Mutating a nanobody against a secreted Nonomuraea protein

The target was a secreted protein from Nonomuraea, possibly just one domain of it. Its site combined strands and loops, with exposed aromatic and aliphatic side chains.

Target sequence: MQTTWRRIQAGAAAVGAAAAITFGVPAEAQAAVGWLHFSGHDSVLDPPKGCHRMWAPEMTVVNNTDATVSFYGDVECFTNATAIIHSGKQGPVRKLTQSYLVWR

Starting nanobody (VHH): EVQLVESGGGLVQPGGSLRLSCAASGYTFSLEIMGWYRQAPGKGREFVAAILTDGDAWYADSVKGRFTISRDNSKNTVYLQMNSLRAEDTAVYYCAAKRAVDLYTTYWGQGTQVTVSS

A model of the two together, with the target as the first chain:
């Protein structure tokens, strides 16, 4: 169990002396649960939500996570979407991938 | 069917701050990704920041640490807080958005000018 909810690390948050004086880091990044497999590349367990860089020509992706993963020809996970692989699905990504977004 | 309107641009001195807003209207349900691009004269459009419905955000390296993106889902509005502005931040800033049901389509605003000059 992570200590917190979303990952942007909310790092500047002041965690008071509350009993959570746990030195808990409240803002641990959110992660999907499960395995994300890419043909020709290392698999990723529990990938953090958000934008990830990679360089992959055509590949097959198996999304055994609880999140949707979308794939992009740009490096910023935004305008050039090329494929969407939903939770529990698999399929081809037939164009160059320079980033992928883990979301939901 | 989605319209995006930016506001908050203007002239500011180096080191100053501005806050941009972008309000979405029309069929705005499920705007999963909202963000900002910018375009300086004579240059291509450059990514600035993006944010998901759940608040996860990411930034271009050139603005990380100085700019903060946020959104108010109840108002379908995304914000860009720009601090420590530099001359190279001068550009037209464009709001962009994508619906969850069609991540292949990008909706664009008309842009708002930000000028950082003494």
């Amino acid at each position: 169990m992570q200590t917190t909810w979303r990952r942007i690390q909310a790092g500047a948050a002041a965690v008071g002396a509350a009993a959570a004086i746990t030195f808990g880091v409240p803002a641990e990044a959110q992660a999907a649960v499960g395995w994300l497999h890419f043909s020709g590349h290392d698999s990723v367990l529990d990938p953090p939500k958000g934008c990830h860089r990679m360089w992959a020509p055509e590949m097959t992706v198996v999304n055994n996570t609880d999140a949707t993963v979308s794939f992009y020809g740009d490096v910023e996970c935004f305008t050039n979407a090329t494929a969407i692989i939903h939770s529990g699905k698999q399929g081809p990504v037939r164009k160059l991938t320079q980033s992928y977004l883990v979301w939901r | 069917e989605v319209q995006l309107v930016e506001s908050g641009g203007g002239l500011v001195q180096p080191g100053g701050s501005l806050r941009l807003s972008c309000a979405a209207s029309g069929y705005t349900f499920s705007l999963e990704i909202m963000g900002w691009y910018r375009q300086a004269p004579g240059k291509g459009r450059e990514f600035v920041a993006a944010i998901l419905t759940d608040g996860d955000a990411w930034y271009a390296d050139s603005v990380k640490g100085r700019f903060t993106i946020s959104r108010d889902n109840s108002k379908n509005t995304v914000y860009l807080q720009m601090n420590s502005l530099r001359a190279e931040d001068t550009a037209v800033y464009y709001c962009a958005a994508k619906r969850a049901v069609d991540l292949y389509t990008t909706y664009w605003g008309q842009g708002t000018q930000v000028t950082v000059s003494s």

Numbering runs sequentially along each chain, with no antibody scheme. At the start, the nanobody's CDRs and part of its framework met the target's E76–T79 loop, its A81–I84 stretch, and its C51, L101 and W103. Every structure and binding effect here was computed, not measured.

Step 1. Next to the starting design, the Y104→D variant was predicted to bind better. The CDR3 tyrosine had lain along target A81–I84, whereas the aspartate made no lasting contact. Binder L103 left target W103 and picked up A81 and T82, and binder F47 reached target F78, although binder K98 lost its hydrogen bond to the F78 backbone. Removing the ring may have let the neighbouring leucine settle onto that stretch. This became the best design so far.

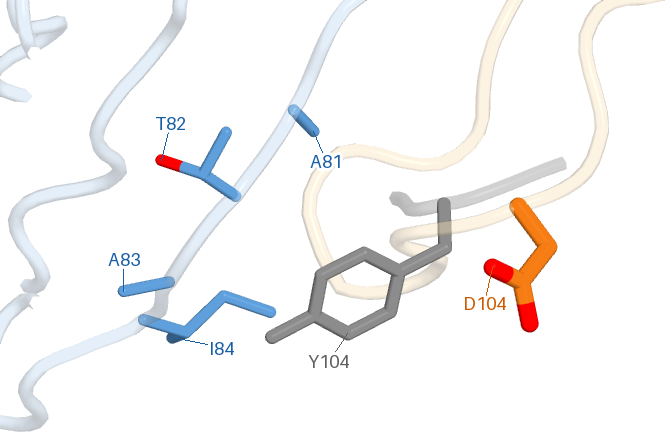
Y104→D beside target A81–I84, with the old side chain gray, the new one orange and target residues blue. These views use one predicted model apiece and draw its polar contacts as dashes; the discussion ignores those that don't recur across predictions.

Step 2. With E32→S + A100→Y, the modelled complex was far weaker than that of the best design so far. In CDR1, the serine gave up the glutamate's contact with target W103. In CDR3, the tyrosine touched W103, as the alanine had, and also target R104. The binder moved, and its I33 lost target L101 while its F47 lost F78. The larger ring may have displaced it, but neither mutation was tested alone. Both were dropped.

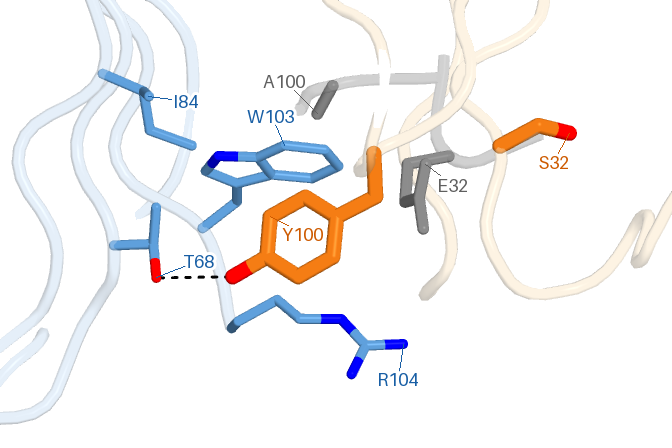
A100→Y + E32→S with target T68, I84, W103 and R104.

Step 3. D54→F + V101→L + D102→L was likely a setback for binding. In CDR2, F54 reached target R104, while in CDR3 the leucine at 101 kept the valine's contact with target W103 and L102 spread over target A81–I84. However, binder E32, I33 and Y37 lost target W103, L101 and T79, respectively. The added hydrophobic contacts seemingly failed to repay those losses, and the mutations were discarded.

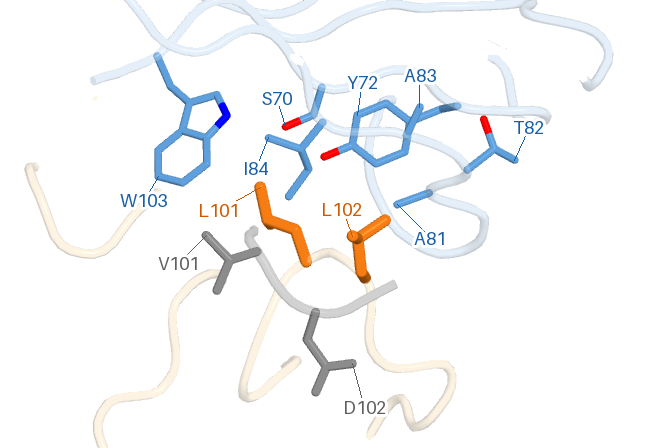
D102→L + V101→L with target Y72, A81–I84 and W103 among the residues shown.

Step 4. For I33→Q + D56→N + W58→V, predicted binding fell sharply. No reliable complex emerged, so only the old contacts offered clues. Binder I33 had touched target F78 and L101, and D56 had only grazed target K49 and G50. W58, in CDR2, had covered target C51, C77 and L101 and hydrogen-bonded to the E76 backbone. Valine can supply neither that broad surface nor a side-chain hydrogen bond, making it a plausible culprit. None was kept.

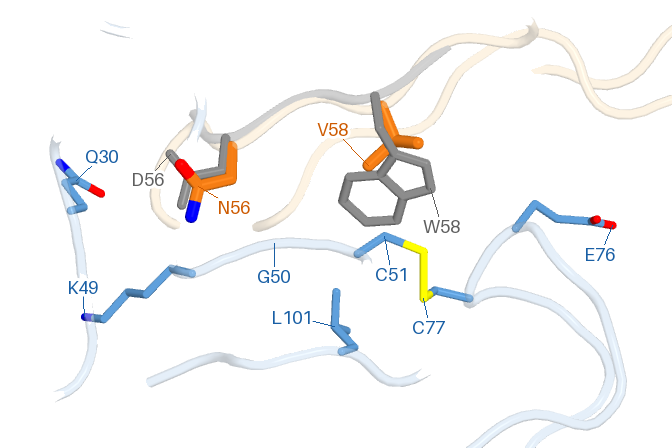
W58→V + D56→N laid onto the earlier pose, near target K49–C51, E76, C77 and L101.

Step 5. The binder received L52→Y + K98→L, and the computed result was a steep decline in binding. The variant could not be placed with confidence. L52 in CDR2 had rested against target L101 and W103, and K98 in CDR3 against target F78. A rigid, hydroxyl-bearing ring may have fitted poorly where the leucine sat, though losing the lysine could also have mattered. The pair was set aside.

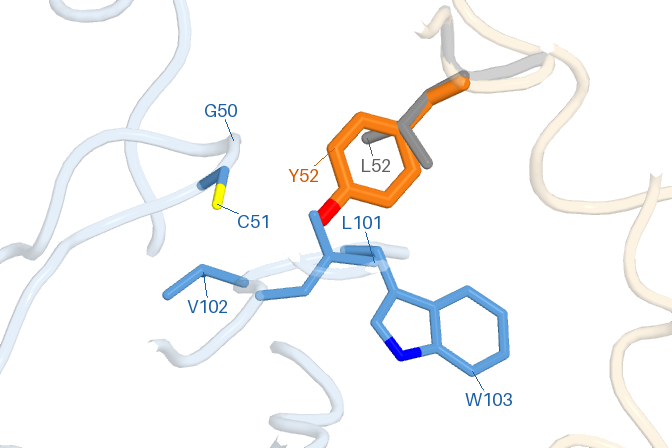
L52→Y laid onto the earlier pose, with target G50, C51 and L101–W103.

Step 6. Compared with the best design so far, G35→R + L52→I + D54→H was predicted to bind far worse. Its placement was uncertain. G35, at the end of CDR1, had lain just within reach of target F78, perhaps leaving no room for a long, charged arginine. Isoleucine also changed the shape of the side chain facing target L101 and W103, while binder D54 had been peripheral. The effects could not be separated, and nothing was retained.

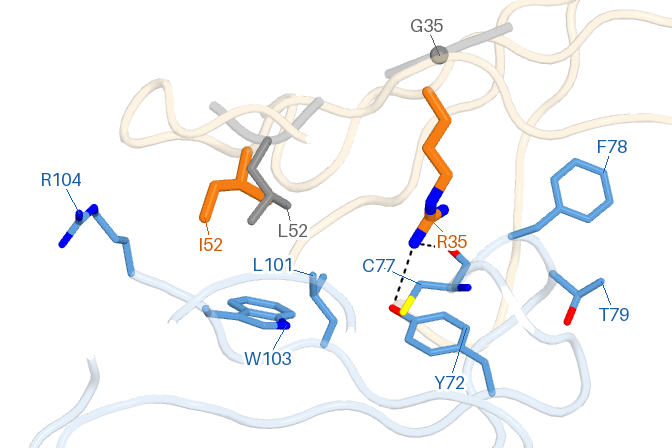
L52→I + G35→R with target Y72, C77–T79, L101 and W103 among the residues shown.

Step 7. The I33→K complex was predicted to be less tight than that of the best design so far. The CDR1 lysine kept contact with target F78, gave up L101, and hydrogen-bonded to target Y72 and the backbone of C77 and F78. Elsewhere, binder L103 lost target A83 and binder T106 lost T79. Lysine suits such a spot in principle, with a greasy stem for the ring and an amine for nearby oxygens, so the contacts did not clearly explain the decline. The isoleucine stayed.

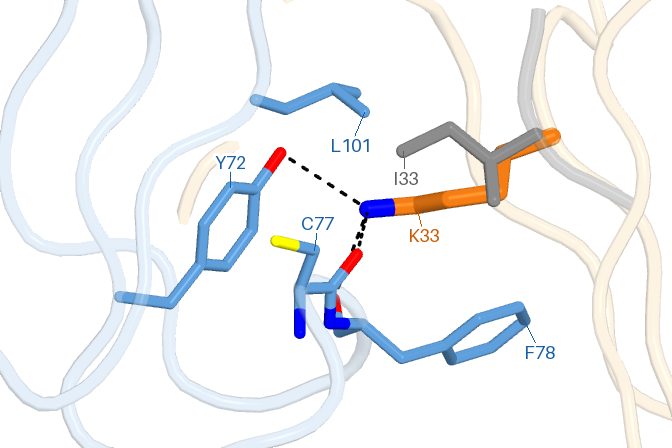
I33→K with target Y72, C77, F78 and L101.

Step 8. E32→D + G35→R was likely a major setback for binding. No trustworthy arrangement was found. Aspartate shortened the side chain that had touched target W103, and arginine again added bulk beside target F78. Both G35→R variants had fared badly, consistent with crowding, although each carried other mutations. This pair was also dropped.

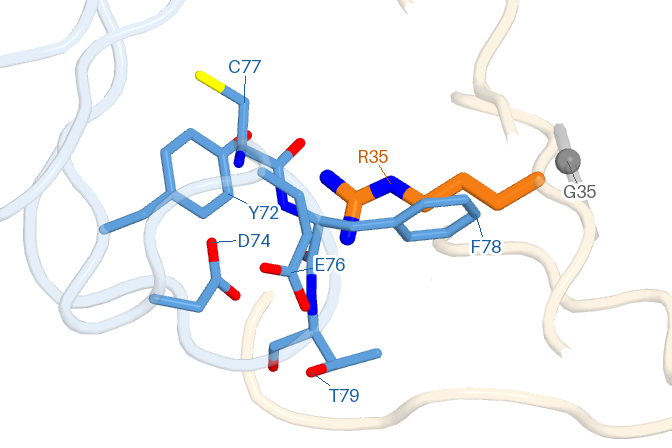
G35→R laid onto the earlier pose, with target Y72, D74 and E76–T79.

Step 9. With I33→K + D56→L + V101→W, predicted binding increased. K33 made the same hydrogen bonds as in step 7. L56 lay against target K49 and G50, which the aspartate had only brushed. The CDR3 tryptophan extended the valine's contact with target W103 to T68, I84 and H86. The binder repositioned, and its E32 formed a salt bridge with target R104. Since the lysine alone had hurt, the gain probably depended on one or both of the added nonpolar side chains. All three were carried forward.

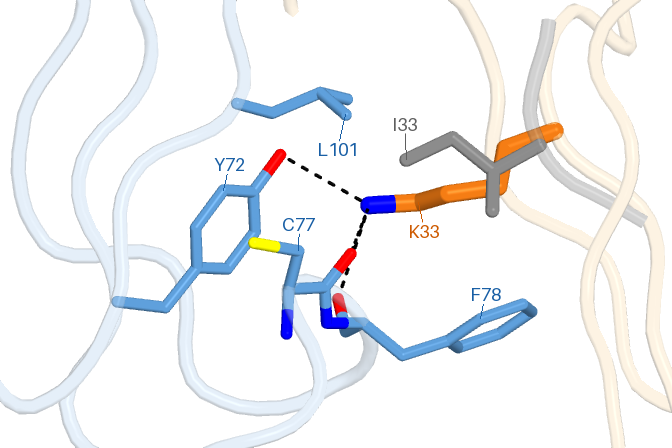
I33→K in the triple variant, with target Y72, C77, F78 and L101.

Step 10. The next mutation was D54→G, and computed binding was essentially unchanged. This CDR2 aspartate had only skimmed target Q30, and the glycine made no persistent contact. The side chain apparently contributed little at this edge of the interface. The step 9 design remained the best so far.

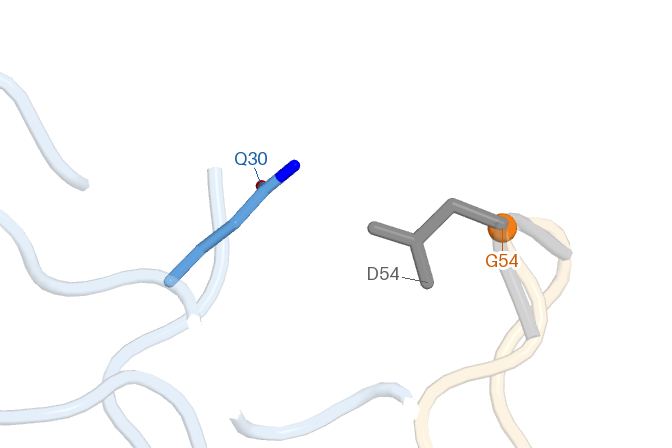
D54→G with target Q30.

Step 11. Next to the best design so far, the A96→I + T106→N variant was predicted to bind better. Both positions lie in CDR3. Isoleucine offered target F78 more nonpolar surface than alanine had, although binder K98 lost touch with that ring. The threonine had been marginal, whereas the asparagine rested against target T79 and hydrogen-bonded to its backbone. Either a snugger fit or the amide's bond could have helped, and both mutations were kept.

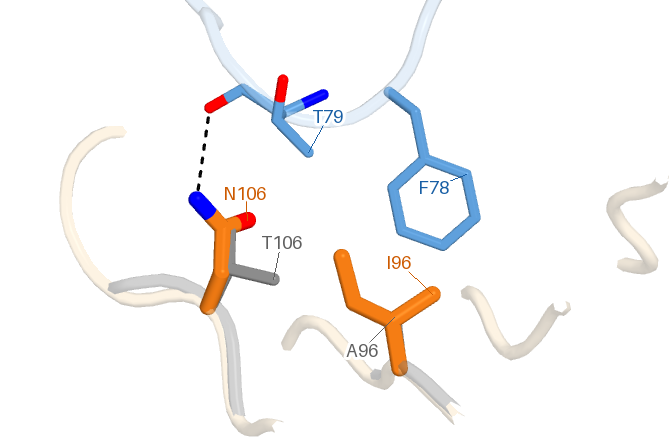
T106→N + A96→I with target F78 and T79, the old binder laid onto the new pose.

Step 12. With L52→F + L56→E + L103→F, the complex was expected to be far weaker than that of the best design so far. It could not be modelled reliably. The three binder leucines had contacted target W103, K49–G50 and A81–I84, respectively. The rings may have been too bulky, and a glutamate near target K49 did not rescue the variant, despite the opposite charges. The leucines stayed.

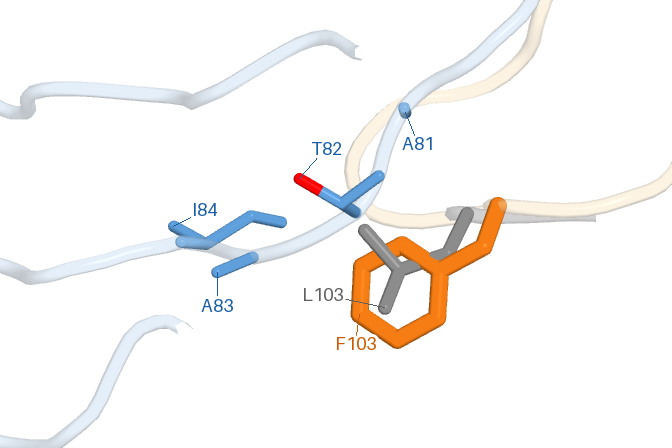
L103→F laid onto the earlier pose, with target A81–I84.

Step 13. W58→I was likely a severe setback for binding. This single mutation left no dependable model of the complex. Isoleucine is hydrophobic, but it lacks the flat indole that spanned target C51, C77 and L101 and the NH available to the E76 backbone. Together with step 4, this suggested that hydrophobicity alone was not enough here. The tryptophan was retained.

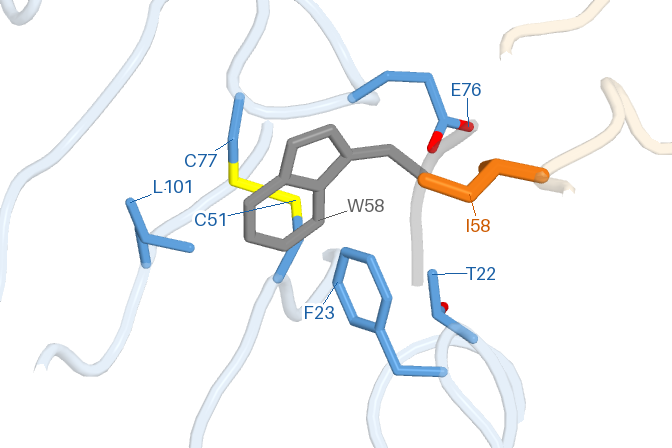
W58→I with target T22, F23, C51, E76, C77 and L101.

Step 14. For I96→F, predicted binding dropped steeply. The phenylalanine still touched target F78, but the binder sat differently. Its K33 lost both the contact and the backbone hydrogen bond with F78, and its Y37 lost target T79. A new salt bridge from binder D61 to target R53 did not compensate. The space seemed to accept alanine or isoleucine but not an aromatic ring, and I96 stayed.

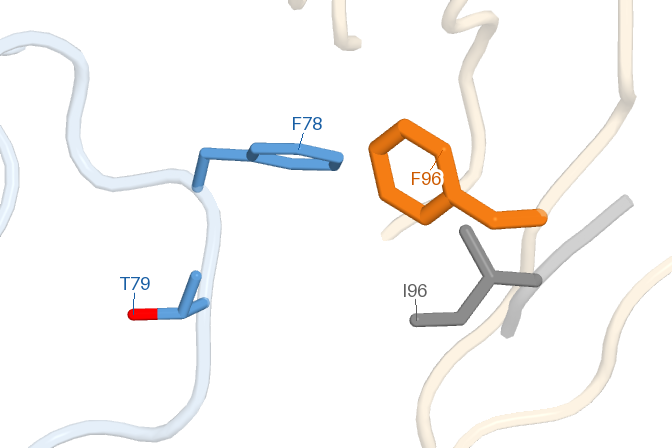
I96→F with target F78 and T79.

Step 15. The binder received I51→T + N106→D, and the computed outcome was a large decline in binding. I51 in CDR2 had only grazed target T22–G24, and neither new residue held a contact. Aspartate lacks asparagine's donor NH2, which may explain the lost hydrogen bond to the target T79 backbone. As the binder shifted, its K33 lost the bond to target F78, Y37 lost T79 and W101 lost T68. Losing the isoleucine could also have disturbed the nanobody's fold. Neither mutation was kept.

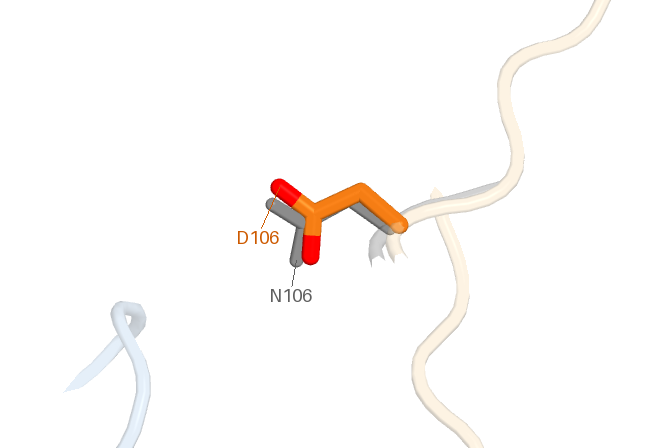
N106→D, with the old binder laid onto the new pose and no target residue near enough to draw.

Step 16. Against the best design so far, I96→A + W101→G + L103→Y was predicted to bind far worse. Alanine still reached target F78, but glycine gave up the tryptophan's whole patch around target W103. Tyrosine merely brushed target N80 and A81, where leucine had covered A81–I84. The binder moved, loosening its hold on target F78 and T79. Stripping so much CDR3 contact probably caused the drop, and the variant was discarded.

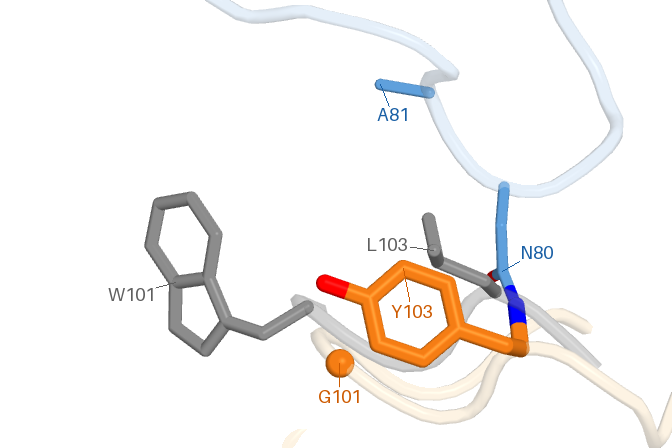
L103→Y + W101→G with target N80 and A81, the old binder laid onto the new pose.

The best design overall came from step 11 and carried I33→K + D56→L + A96→I + V101→W + Y104→D + T106→N. It was predicted to bind far better than the start, with a confidently modelled interface. That model also showed backbone hydrogen bonds from binder G55, I69 and R71 to target V25, G24 and T22, respectively.

Final sequence: EVQLVESGGGLVQPGGSLRLSCAASGYTFSLEKMGWYRQAPGKGREFVAAILTDGLAWYADSVKGRFTISRDNSKNTVYLQMNSLRAEDTAVYYCIAKRAWDLDTNYWGQGTQVTVSS

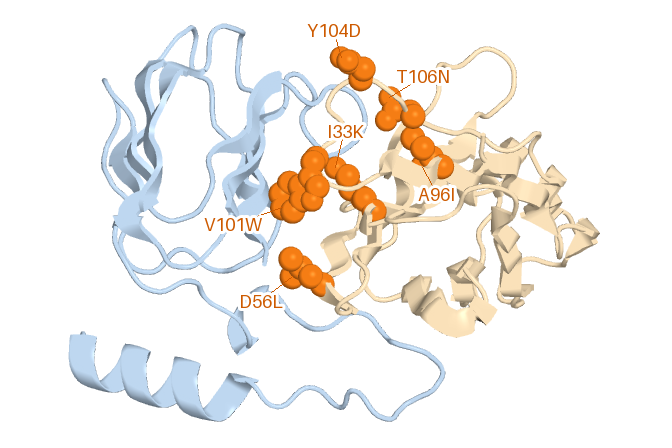
The final complex, with the target pale blue, the binder pale orange and side chains that differ from the start as orange spheres.

For this target, the predictions favored enclosing F78 and T79 with binder Y37, F47, A50 and W108, a medium aliphatic residue at 96 and an amide at 106. They favored tryptophan at binder 58 over target C51, C77 and L101, another at binder 101 beside target W103, and leucines at binder 52, 56 and 103. Binder E32 paired with target R104, while K33 supplied hydrogen bonds but was favored only alongside L56 and W101.

The clearest things to avoid were shrinking binder W58, putting an aromatic ring at 96 and keeping the tyrosine at 104. Arginine at binder 35, rings at 52 or 103, glycine at 101 and aspartate at 106 were also disfavored, though only ever in combination with other mutations.